# Designing an antibody Fv against a Bradyrhizobium WGR domain

A histidine sits in a loop of the target, flanked by a glutamate and a leucine and close to a strand surface rich in valine and serine. The target is a WGR domain-containing protein from an unclassified Bradyrhizobium, and the binder is an antibody Fv. All structures and binding outcomes here come from computation, not measurement.

Target sequence: MALQFHRAVEHLEVWSASSNGFSFVITYESPNGPGFHGRPGYMASWRPLRVSKGATKIGGSPFDTFAQAEEACNAMLMHLQTHR

Starting binder: VH: DVQLQESGPSLVKPSQTLSLTCSVTGDSSEDSLYSWIRKFPGNRLEYMGYVFLDWFTKYNPSLKSRISITRDTSKNQYYLDLNSVTTEDTATYYCANLSRHYWGQGTLVTVSA VL: DIVLTQSPATLSVTPGNSVSLSCRASQSVGNLAHWYQQKSHESPRLLIKAVSTLLSGIPSRFSGSGSGTDFTLSINSVETEDFGMYFCQQSGGGHITFGGGTKLEIK

Predicted starting complex, target first:
Amino acid sequence: MALQFHRAVEHLEVWSASSNGFSFVITYESPNGPGFHGRPGYMASWRPLRVSKGATKIGGSPFDTFAQAEEACNAMLMHLQTHR
Amino acid sequence: DVQLQESGPSLVKPSQTLSLTCSVTGDSSEDSLYSWIRKFPGNRLEYMGYVFLDWFTKYNPSLKSRISITRDTSKNQYYLDLNSVTTEDTATYYCANLSRHYWGQGTLVTVSA
Amino acid sequence: DIVLTQSPATLSVTPGNSVSLSCRASQSVGNLAHWYQQKSHESPRLLIKAVSTLLSGIPSRFSGSGSGTDFTLSINSVETEDFGMYFCQQSGGGHITFGGGTKLEIK
Repeated sequence: MALQFHRAVEHLEVWSASSNGFSFVITYESPNGPGFHGRPGYMASWRPLRVSKGATKIGGSPFDTFAQAEEACNAMLMHLQTHR
Repeated sequence: DVQLQESGPSLVKPSQTLSLTCSVTGDSSEDSLYSWIRKFPGNRLEYMGYVFLDWFTKYNPSLKSRISITRDTSKNQYYLDLNSVTTEDTATYYCANLSRHYWGQGTLVTVSA
Repeated sequence: DIVLTQSPATLSVTPGNSVSLSCRASQSVGNLAHWYQQKSHESPRLLIKAVSTLLSGIPSRFSGSGSGTDFTLSINSVETEDFGMYFCQQSGGGHITFGGGTKLEIK
């Protein structure tokens, strides 16, 4: 089951999706923007819904394209579903 | 009708933590994004950061070691904490919902010895 | 940071006359430039998004134009309620900065 990302605010580069008790967020990091972490690209993070634990960055971030970030999120979802 | 109202101390001493609350009425959306913006003397505006959902935050890099933005969903309140303030943090602080284009009235915080 | 430079800093105008306010970005922001009005003792109010799209309830005497690095807010036949501060804002590349503002005041 593929995650369906939607843009949270029309003029900000932040997207979210959730499935099977997990929440995912993708953001774009720019050299001149808030949250810059060395290279521009798409950053992906996840956490379980309804749990007061911190978020986990998805390995391979930042990604060059949104599609690569989506693929990483879907791969993480599949992993989380099989290792609960 | 959405209403945003900032509250907190009007005077904070240097080196202390500035803590503000944004109380939201009329908006029950769980996927809203709430921001803090401040206006310095001399009319300069600075975007400070946001909280999205109840867990994802993004901060202005110039503030990232000092700032925390959090949400209490049960109270529909959003919080700004700014650590280790100096007189340069004197400003009017606003909370805003960027997706619906609502701003609070703003609250002046003076940092003075 | 993308720096937005607004000119002039202060613009004095007789009501009924038309004005243009300039905003220049240090790097291209595409069409992700926006305009706010802030009157005395009020919160900022979004007037125009994405260069030229007026928000609901904003009078048609306001218009915006430009692209890339050079943006203009125009007010045809300024009215007394239009005096105050005007800020441009950009959201290109996932970050937000504001211009230094233009004060529109009565001549």

H: marks the binder's heavy chain and L: its light chain, while unprefixed residues belong to the target. Numbering is sequential along each chain. Each design is built on and compared with the baseline, the best design so far.

## H:E30T/H:L98E

H:E30 in CDR-H1 has no steady target contact, and H:L98 in CDR-H3 only grazes H11 and L12. Is binding impaired by H:E30T/H:L98E?

Result: Not at all; predicted binding is enhanced, and this becomes the baseline. H:E98 hydrogen-bonds to H11 and packs against H11 and L12, while L:L32 gains contact with E13. H:T30 stays uninvolved, so giving the histidine a polar partner is the likelier cause.

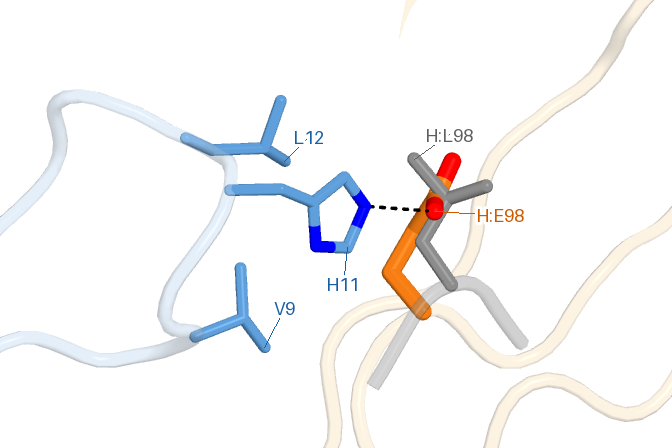
H:L98E near target V9, H11 and L12, with the old side chain gray, the new one orange and target residues blue. Each close-up shows one of several predicted models, with close polar atoms joined by dashes; the text goes by what most predictions agree on, which may be fewer bonds.

## H:E98L/L:G93N

H:E98 hydrogen-bonds to H11, and L:G93 in CDR-L3 bonds to S30 through its backbone. Would you expect H:E98L/L:G93N to destabilise the complex?

Result: Yes, the complex is likely destabilised. H:L98 holds no steady contact, L:N93 packs against S30 in place of the bond, and L:L32 leaves E13. This fits a useful role for the glutamate, though either lost hydrogen bond could matter.

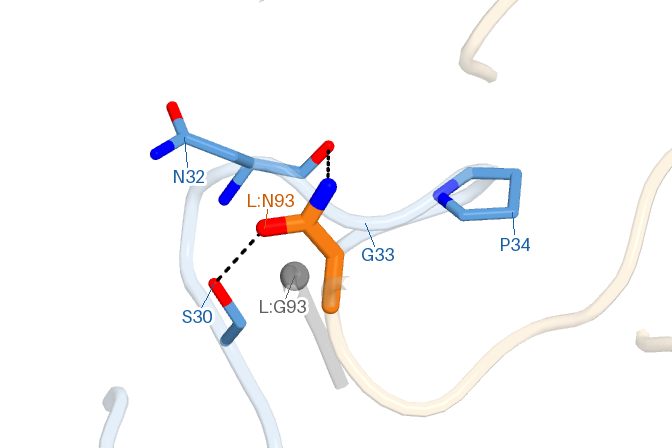
L:G93N near target S30, N32, G33 and P34.

## H:L53W/H:F56S/H:K58H

In CDR-H2, H:L53 brushes S16, S23 and V25, H:F56 packs against V25 and T27, and H:K58 bonds to the Y28 backbone. Does H:L53W/H:F56S/H:K58H favour or disfavour binding?

Result: It strongly disfavours predicted binding, and the binder cannot be placed reliably. Serine may leave the V25 patch uncovered, or tryptophan may crowd the strands.

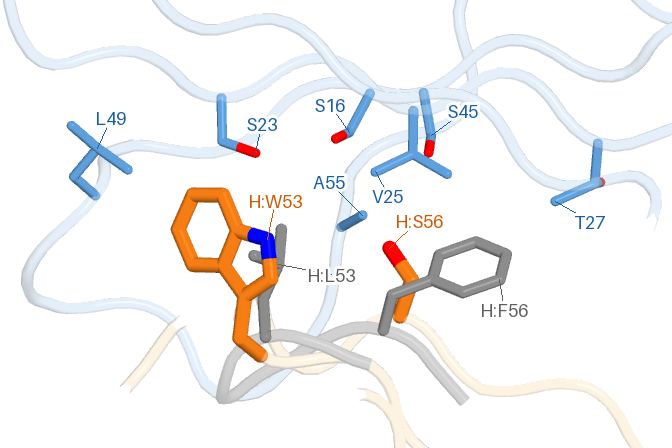
H:F56S and H:L53W near target S16, S23, V25 and T27.

## H:L33I/H:F52V/H:D54L

H:L33 in CDR-H1 rests on L12. In CDR-H2, H:F52 covers A8, V14, S16 and V25, and H:D54 forms a salt bridge with R47. Relative to the baseline, would H:L33I/H:F52V/H:D54L be expected to raise or lower binding?

Result: Lower it sharply, most likely. No dependable arrangement emerges. Beta-branched side chains may fit the hydrophobic patch poorly, and leucine cannot pair with arginine.

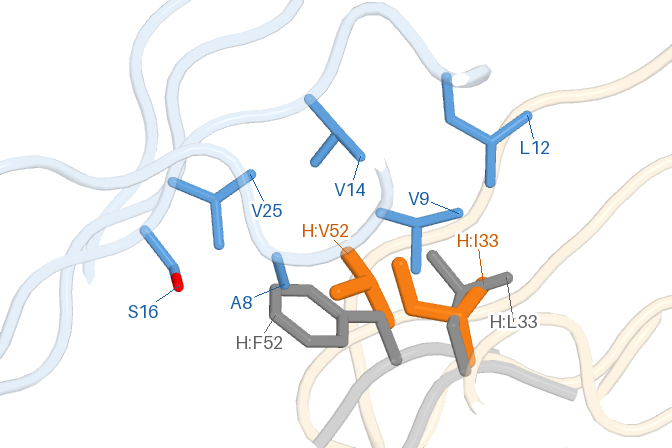
H:L33I and H:F52V near target A8, V9, L12, V14 and V25.

## H:Y50D/H:D54Q

H:Y50 in CDR-H2 packs against L12, and H:D54 pairs with R47. Can I order H:Y50D/H:D54Q without worrying about losing binding?

Result: No, predicted binding drops steeply and the docking becomes uncertain. Aspartate would put a charge beside a hydrophobic residue, while glutamine gives up the charge facing R47.

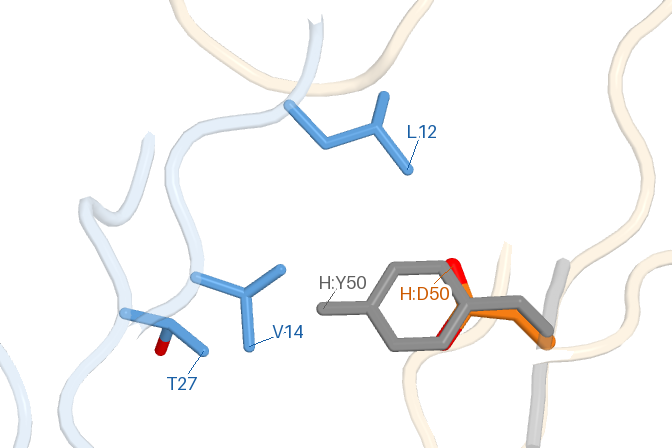
H:Y50D, overlaid on the baseline's pose, near target L12, V14 and T27.

## H:F56Y/L:G94E

H:F56 lies on V25 and T27, while L:G94 in CDR-L3 skims E13, Y28, E29 and S30. Suppose H:F56Y/L:G94E were present. Would the Fv become a poorer binder?

Result: Yes, a poorer one is predicted. H:Y56 keeps its packing and adds a hydrogen bond to T27. L:E94 touches S30 and G33 but sits near the like-charged E29, and the light chain loses contacts with H11, E13 and S30. Repulsion plausibly outweighs the new bond.

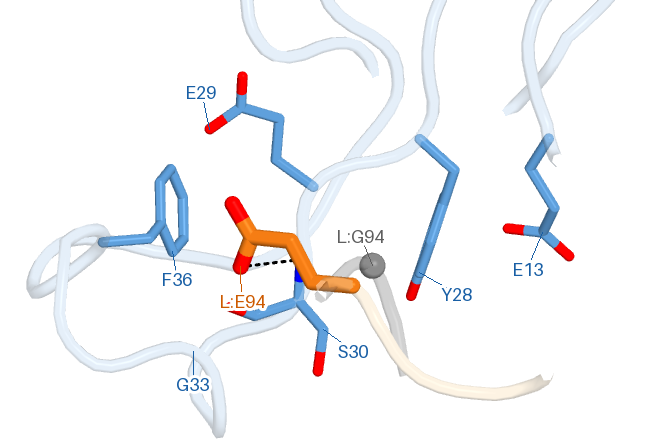
L:G94E near target E13, Y28, E29 and S30.

## H:L53Q/L:H34L

H:L53 lies at the fringe of S16, S23 and V25, and L:H34 in CDR-L1 packs against H11. Is binding impaired by H:L53Q/L:H34L?

Result: Yes, it is predicted to be impaired. L:L34 still meets H11, and H:Q53 remains peripheral. However, nearby H:W55 loses its hydrogen bond to S23 and its packing against S23 and W46. Position H:53 may help seat that tryptophan.

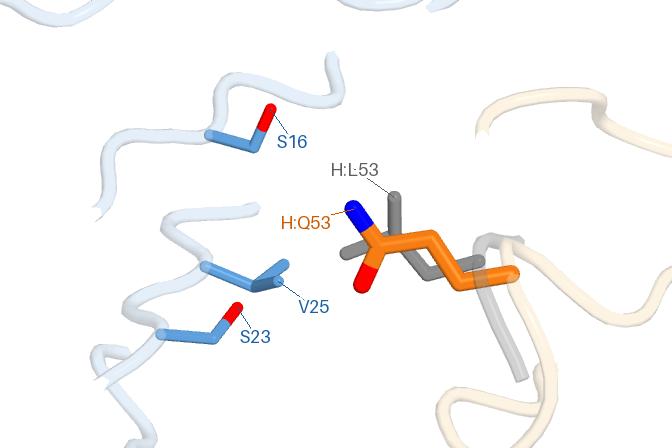
H:L53Q near target S16, S23 and V25.

## H:L53R/H:D54W/L:G94T

H:L53 and L:G94 touch the target only lightly, whereas H:D54 bridges to R47. Would you expect H:L53R/H:D54W/L:G94T to destabilise the complex?

Result: Yes, it is likely to be severely destabilised, and no trustworthy pose is found. Removing an acid and adding arginine near R47 may be unfavourable, as may the extra bulk.

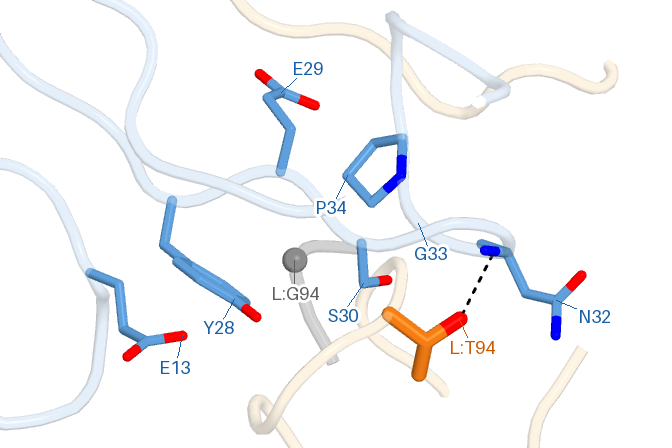
L:G94T near target E13, Y28, E29 and S30.

## H:L33F/H:S99T

H:L33 contacts L12, and H:S99 in CDR-H3 just reaches V9. Does H:L33F/H:S99T favour or disfavour binding?

Result: It does neither; predicted binding is about the same, and the baseline stays. H:F33 spreads across A8, V9, L12 and V14, while H:T99 remains marginal. H:K58 gains a salt bridge to E29, but H:D54 loses its own to R47 and H:Y50 leaves L12. The gains and losses may cancel.

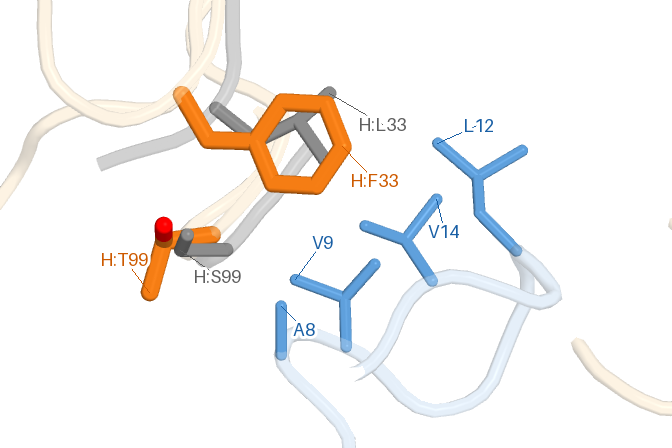
H:L33F and H:S99T near target A8, V9, L12 and V14.

## H:F52L/H:K58N/L:H95R

H:F52 covers A8, V14, S16 and V25, H:K58 bonds to the Y28 backbone, and L:H95 in CDR-L3 grazes S30. Would H:F52L/H:K58N/L:H95R be expected to raise or lower binding?

Result: Raise it, most likely, and this becomes the baseline. H:L52 keeps A8 and V25, H:N58 has no steady contact, and L:R95 lies along G33 and P34. H:W55 gains F24, while L:H34 loses H11. With so mixed an exchange, the contacts do not clearly explain the gain.

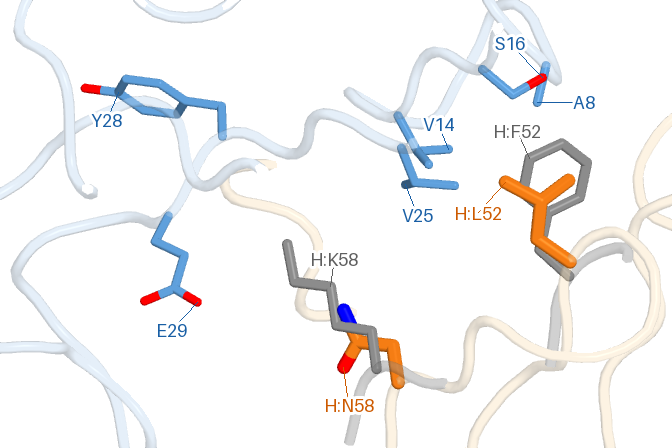
H:F52L and H:K58N near target A8, V14, V25 and Y28.

## H:L52K/H:F56P/L:G92N

H:L52 packs against A8 and V25, H:F56 against V25 and T27, and L:G92 in CDR-L3 brushes E13. Can I order H:L52K/H:F56P/L:G92N without worrying about losing binding?

Result: No, binding likely drops a long way, and the binder's position is unresolved. Lysine would bring charge into a nonpolar patch, and proline removes an aromatic ring and may distort CDR-H2.

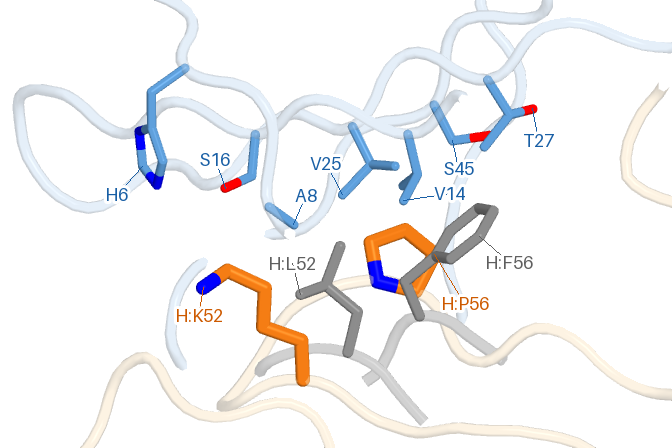
H:L52K and H:F56P, overlaid on the baseline's pose, near target A8, V14, V25 and T27.

## H:L33F/L:G92Y

In this baseline H:L33 rests on V9 and L12, and L:G92 hardly meets E13. Suppose H:L33F/L:G92Y were present. Would the Fv become a poorer binder?

Result: No, a better one is predicted, and it becomes the baseline. H:F33 extends to A8 and V14, and L:Y92 packs against Y28 and S30. L:H34 regains H11, though L:R95 leaves G33 and P34. Both rings probably fill available space. The earlier design with H:L33F was neutral, which points toward the tyrosine, but its other residues differed too.

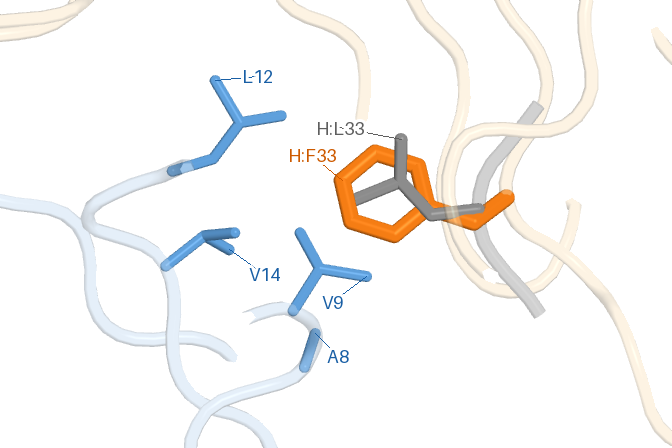
H:L33F near target A8, V9, L12 and V14.

## L:Y92R/L:R95H

L:Y92 lies against Y28 and S30, and L:R95 now contacts N32. Is binding impaired by L:Y92R/L:R95H?

Result: Yes, predicted binding is impaired. L:R92 forms a salt bridge with E13 and keeps Y28 but loses S30, while L:H95 only skims N32, G33 and P34. The new charge pair apparently fails to repay the lost packing.

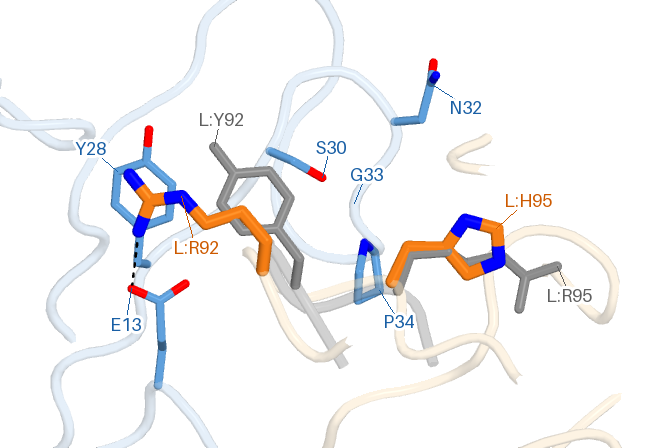
L:Y92R and L:R95H near target E13, Y28, S30 and N32.

## L:H34Y/L:A50H

L:H34 packs against H11, and L:A50 in CDR-L2 lightly touches E10. Would you expect L:H34Y/L:A50H to destabilise the complex?

Result: Yes, it is likely to be greatly destabilised. L:Y34 meets H11 and L:H50 packs against E10, but L:L32 loses E13 and L:Y92 loses Y28 and S30. Larger side chains here may push the light chain out of position.

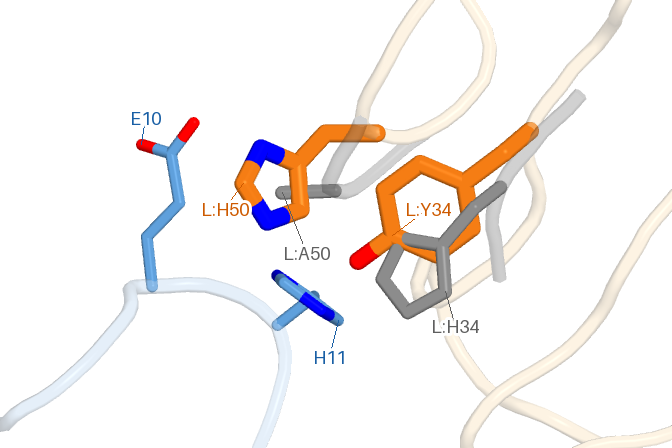
L:H34Y and L:A50H near target E10 and H11.

## H:F33L/H:N58D/L:Y92R

H:F33 spans A8, V9, L12 and V14, H:N58 now touches P34, and L:Y92 covers Y28 and S30. Does H:F33L/H:N58D/L:Y92R favour or disfavour binding?

Result: It heavily disfavours predicted binding. H:L33 retains only V9 and L12, H:D58 barely reaches P34, and L:R92 grazes E13 and S30 without a salt bridge. Packing thins at every mutated position, so the cost may be shared.

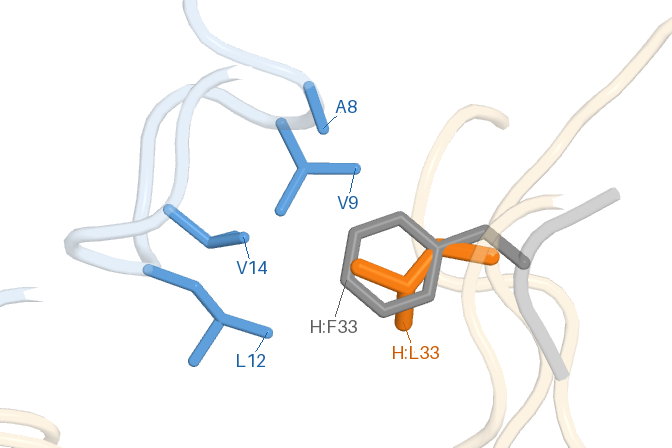
H:F33L near target A8, V9, L12 and V14.

## H:L53Y/H:W55Q

H:L53 is peripheral, whereas H:W55 in CDR-H2 hydrogen-bonds to S23 and packs against S23, V25, S45, W46, R47 and A55. Would H:L53Y/H:W55Q be expected to raise or lower binding?

Result: Lower it drastically, most likely, with no convincing placement of the binder. Glutamine can hydrogen-bond but probably cannot replace the broad indole surface. The tyrosine may also contribute.

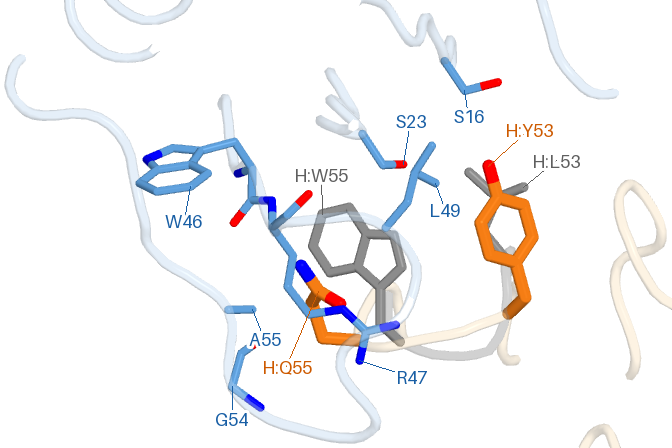
H:W55Q and H:L53Y, overlaid on the baseline's pose, near target S23, W46, R47 and A55.

## H:F33G/H:Y50F

H:F33 covers A8, V9, L12 and V14, and H:Y50 rests on L12. Can I order H:F33G/H:Y50F without worrying about losing binding?

Result: No, predicted binding falls markedly. H:G33 scarcely reaches A8 and V9, although H:F50 packs against V9 and L12. New contacts appear elsewhere, but the light chain slips from E13 and Y28. A gap left by the missing ring is the likeliest cause.

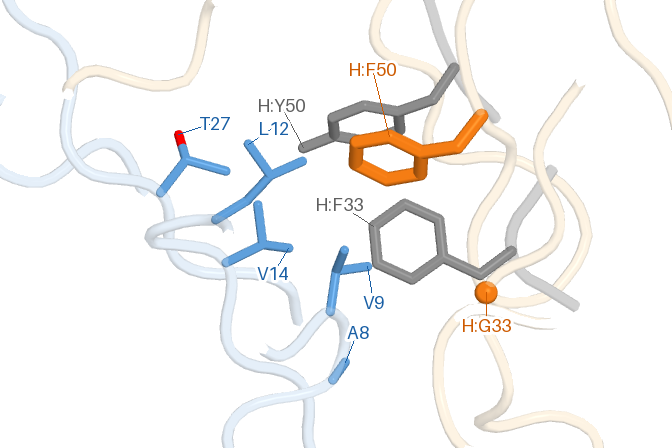
H:F33G and H:Y50F near target A8, V9, L12 and V14.

## What does this target want from a binder?

The best design is the one made by H:L33F/L:G92Y, which also carries H:E30T/H:L98E and H:F52L/H:K58N/L:H95R. Its predicted binding is far better than that of the start, with moderate confidence in the modelled interface.

Final binder: VH: DVQLQESGPSLVKPSQTLSLTCSVTGDSSTDSFYSWIRKFPGNRLEYMGYVLLDWFTNYNPSLKSRISITRDTSKNQYYLDLNSVTTEDTATYYCANESRHYWGQGTLVTVSA VL: DIVLTQSPATLSVTPGNSVSLSCRASQSVGNLAHWYQQKSHESPRLLIKAVSTLLSGIPSRFSGSGSGTDFTLSINSVETEDFGMYFCQQSYGGRITFGGGTKLEIK

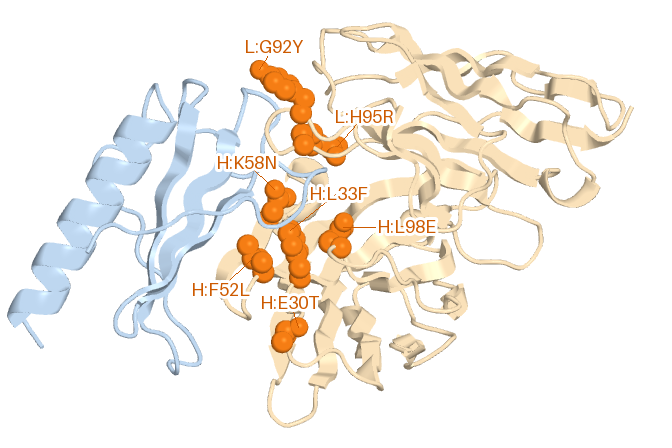
The whole final complex, with the target pale blue, the binder pale orange and side chains that differ from the start as orange spheres.

The predictions favour hydrophobic cover over A8, V9, L12, V14 and V25: phenylalanine at H:33, aromatic rings at H:50 and H:56, and leucine at H:52. They favour keeping the broad H:W55 against S23 and S45 to R47, with leucine beside it at H:53.

Around H11, they favour a hydrogen-bonding glutamate at H:98 and histidine at L:34. L:K49 and H:D54 complement the charges of E10 and R47, although one design loses the R47 bridge at no net predicted cost. In CDR-L3, they favour tyrosine at L:92 against Y28 and S30, glycines at L:93 and L:94, and arginine at L:95 beside N32.

They disfavour charged or very small side chains on the hydrophobic patch, an acid near E29, and added bulk at L:34 and L:50 together. A new hydrogen bond or salt bridge is not enough when packing is lost elsewhere. Because every design combines mutations, these preferences for individual positions remain inferences.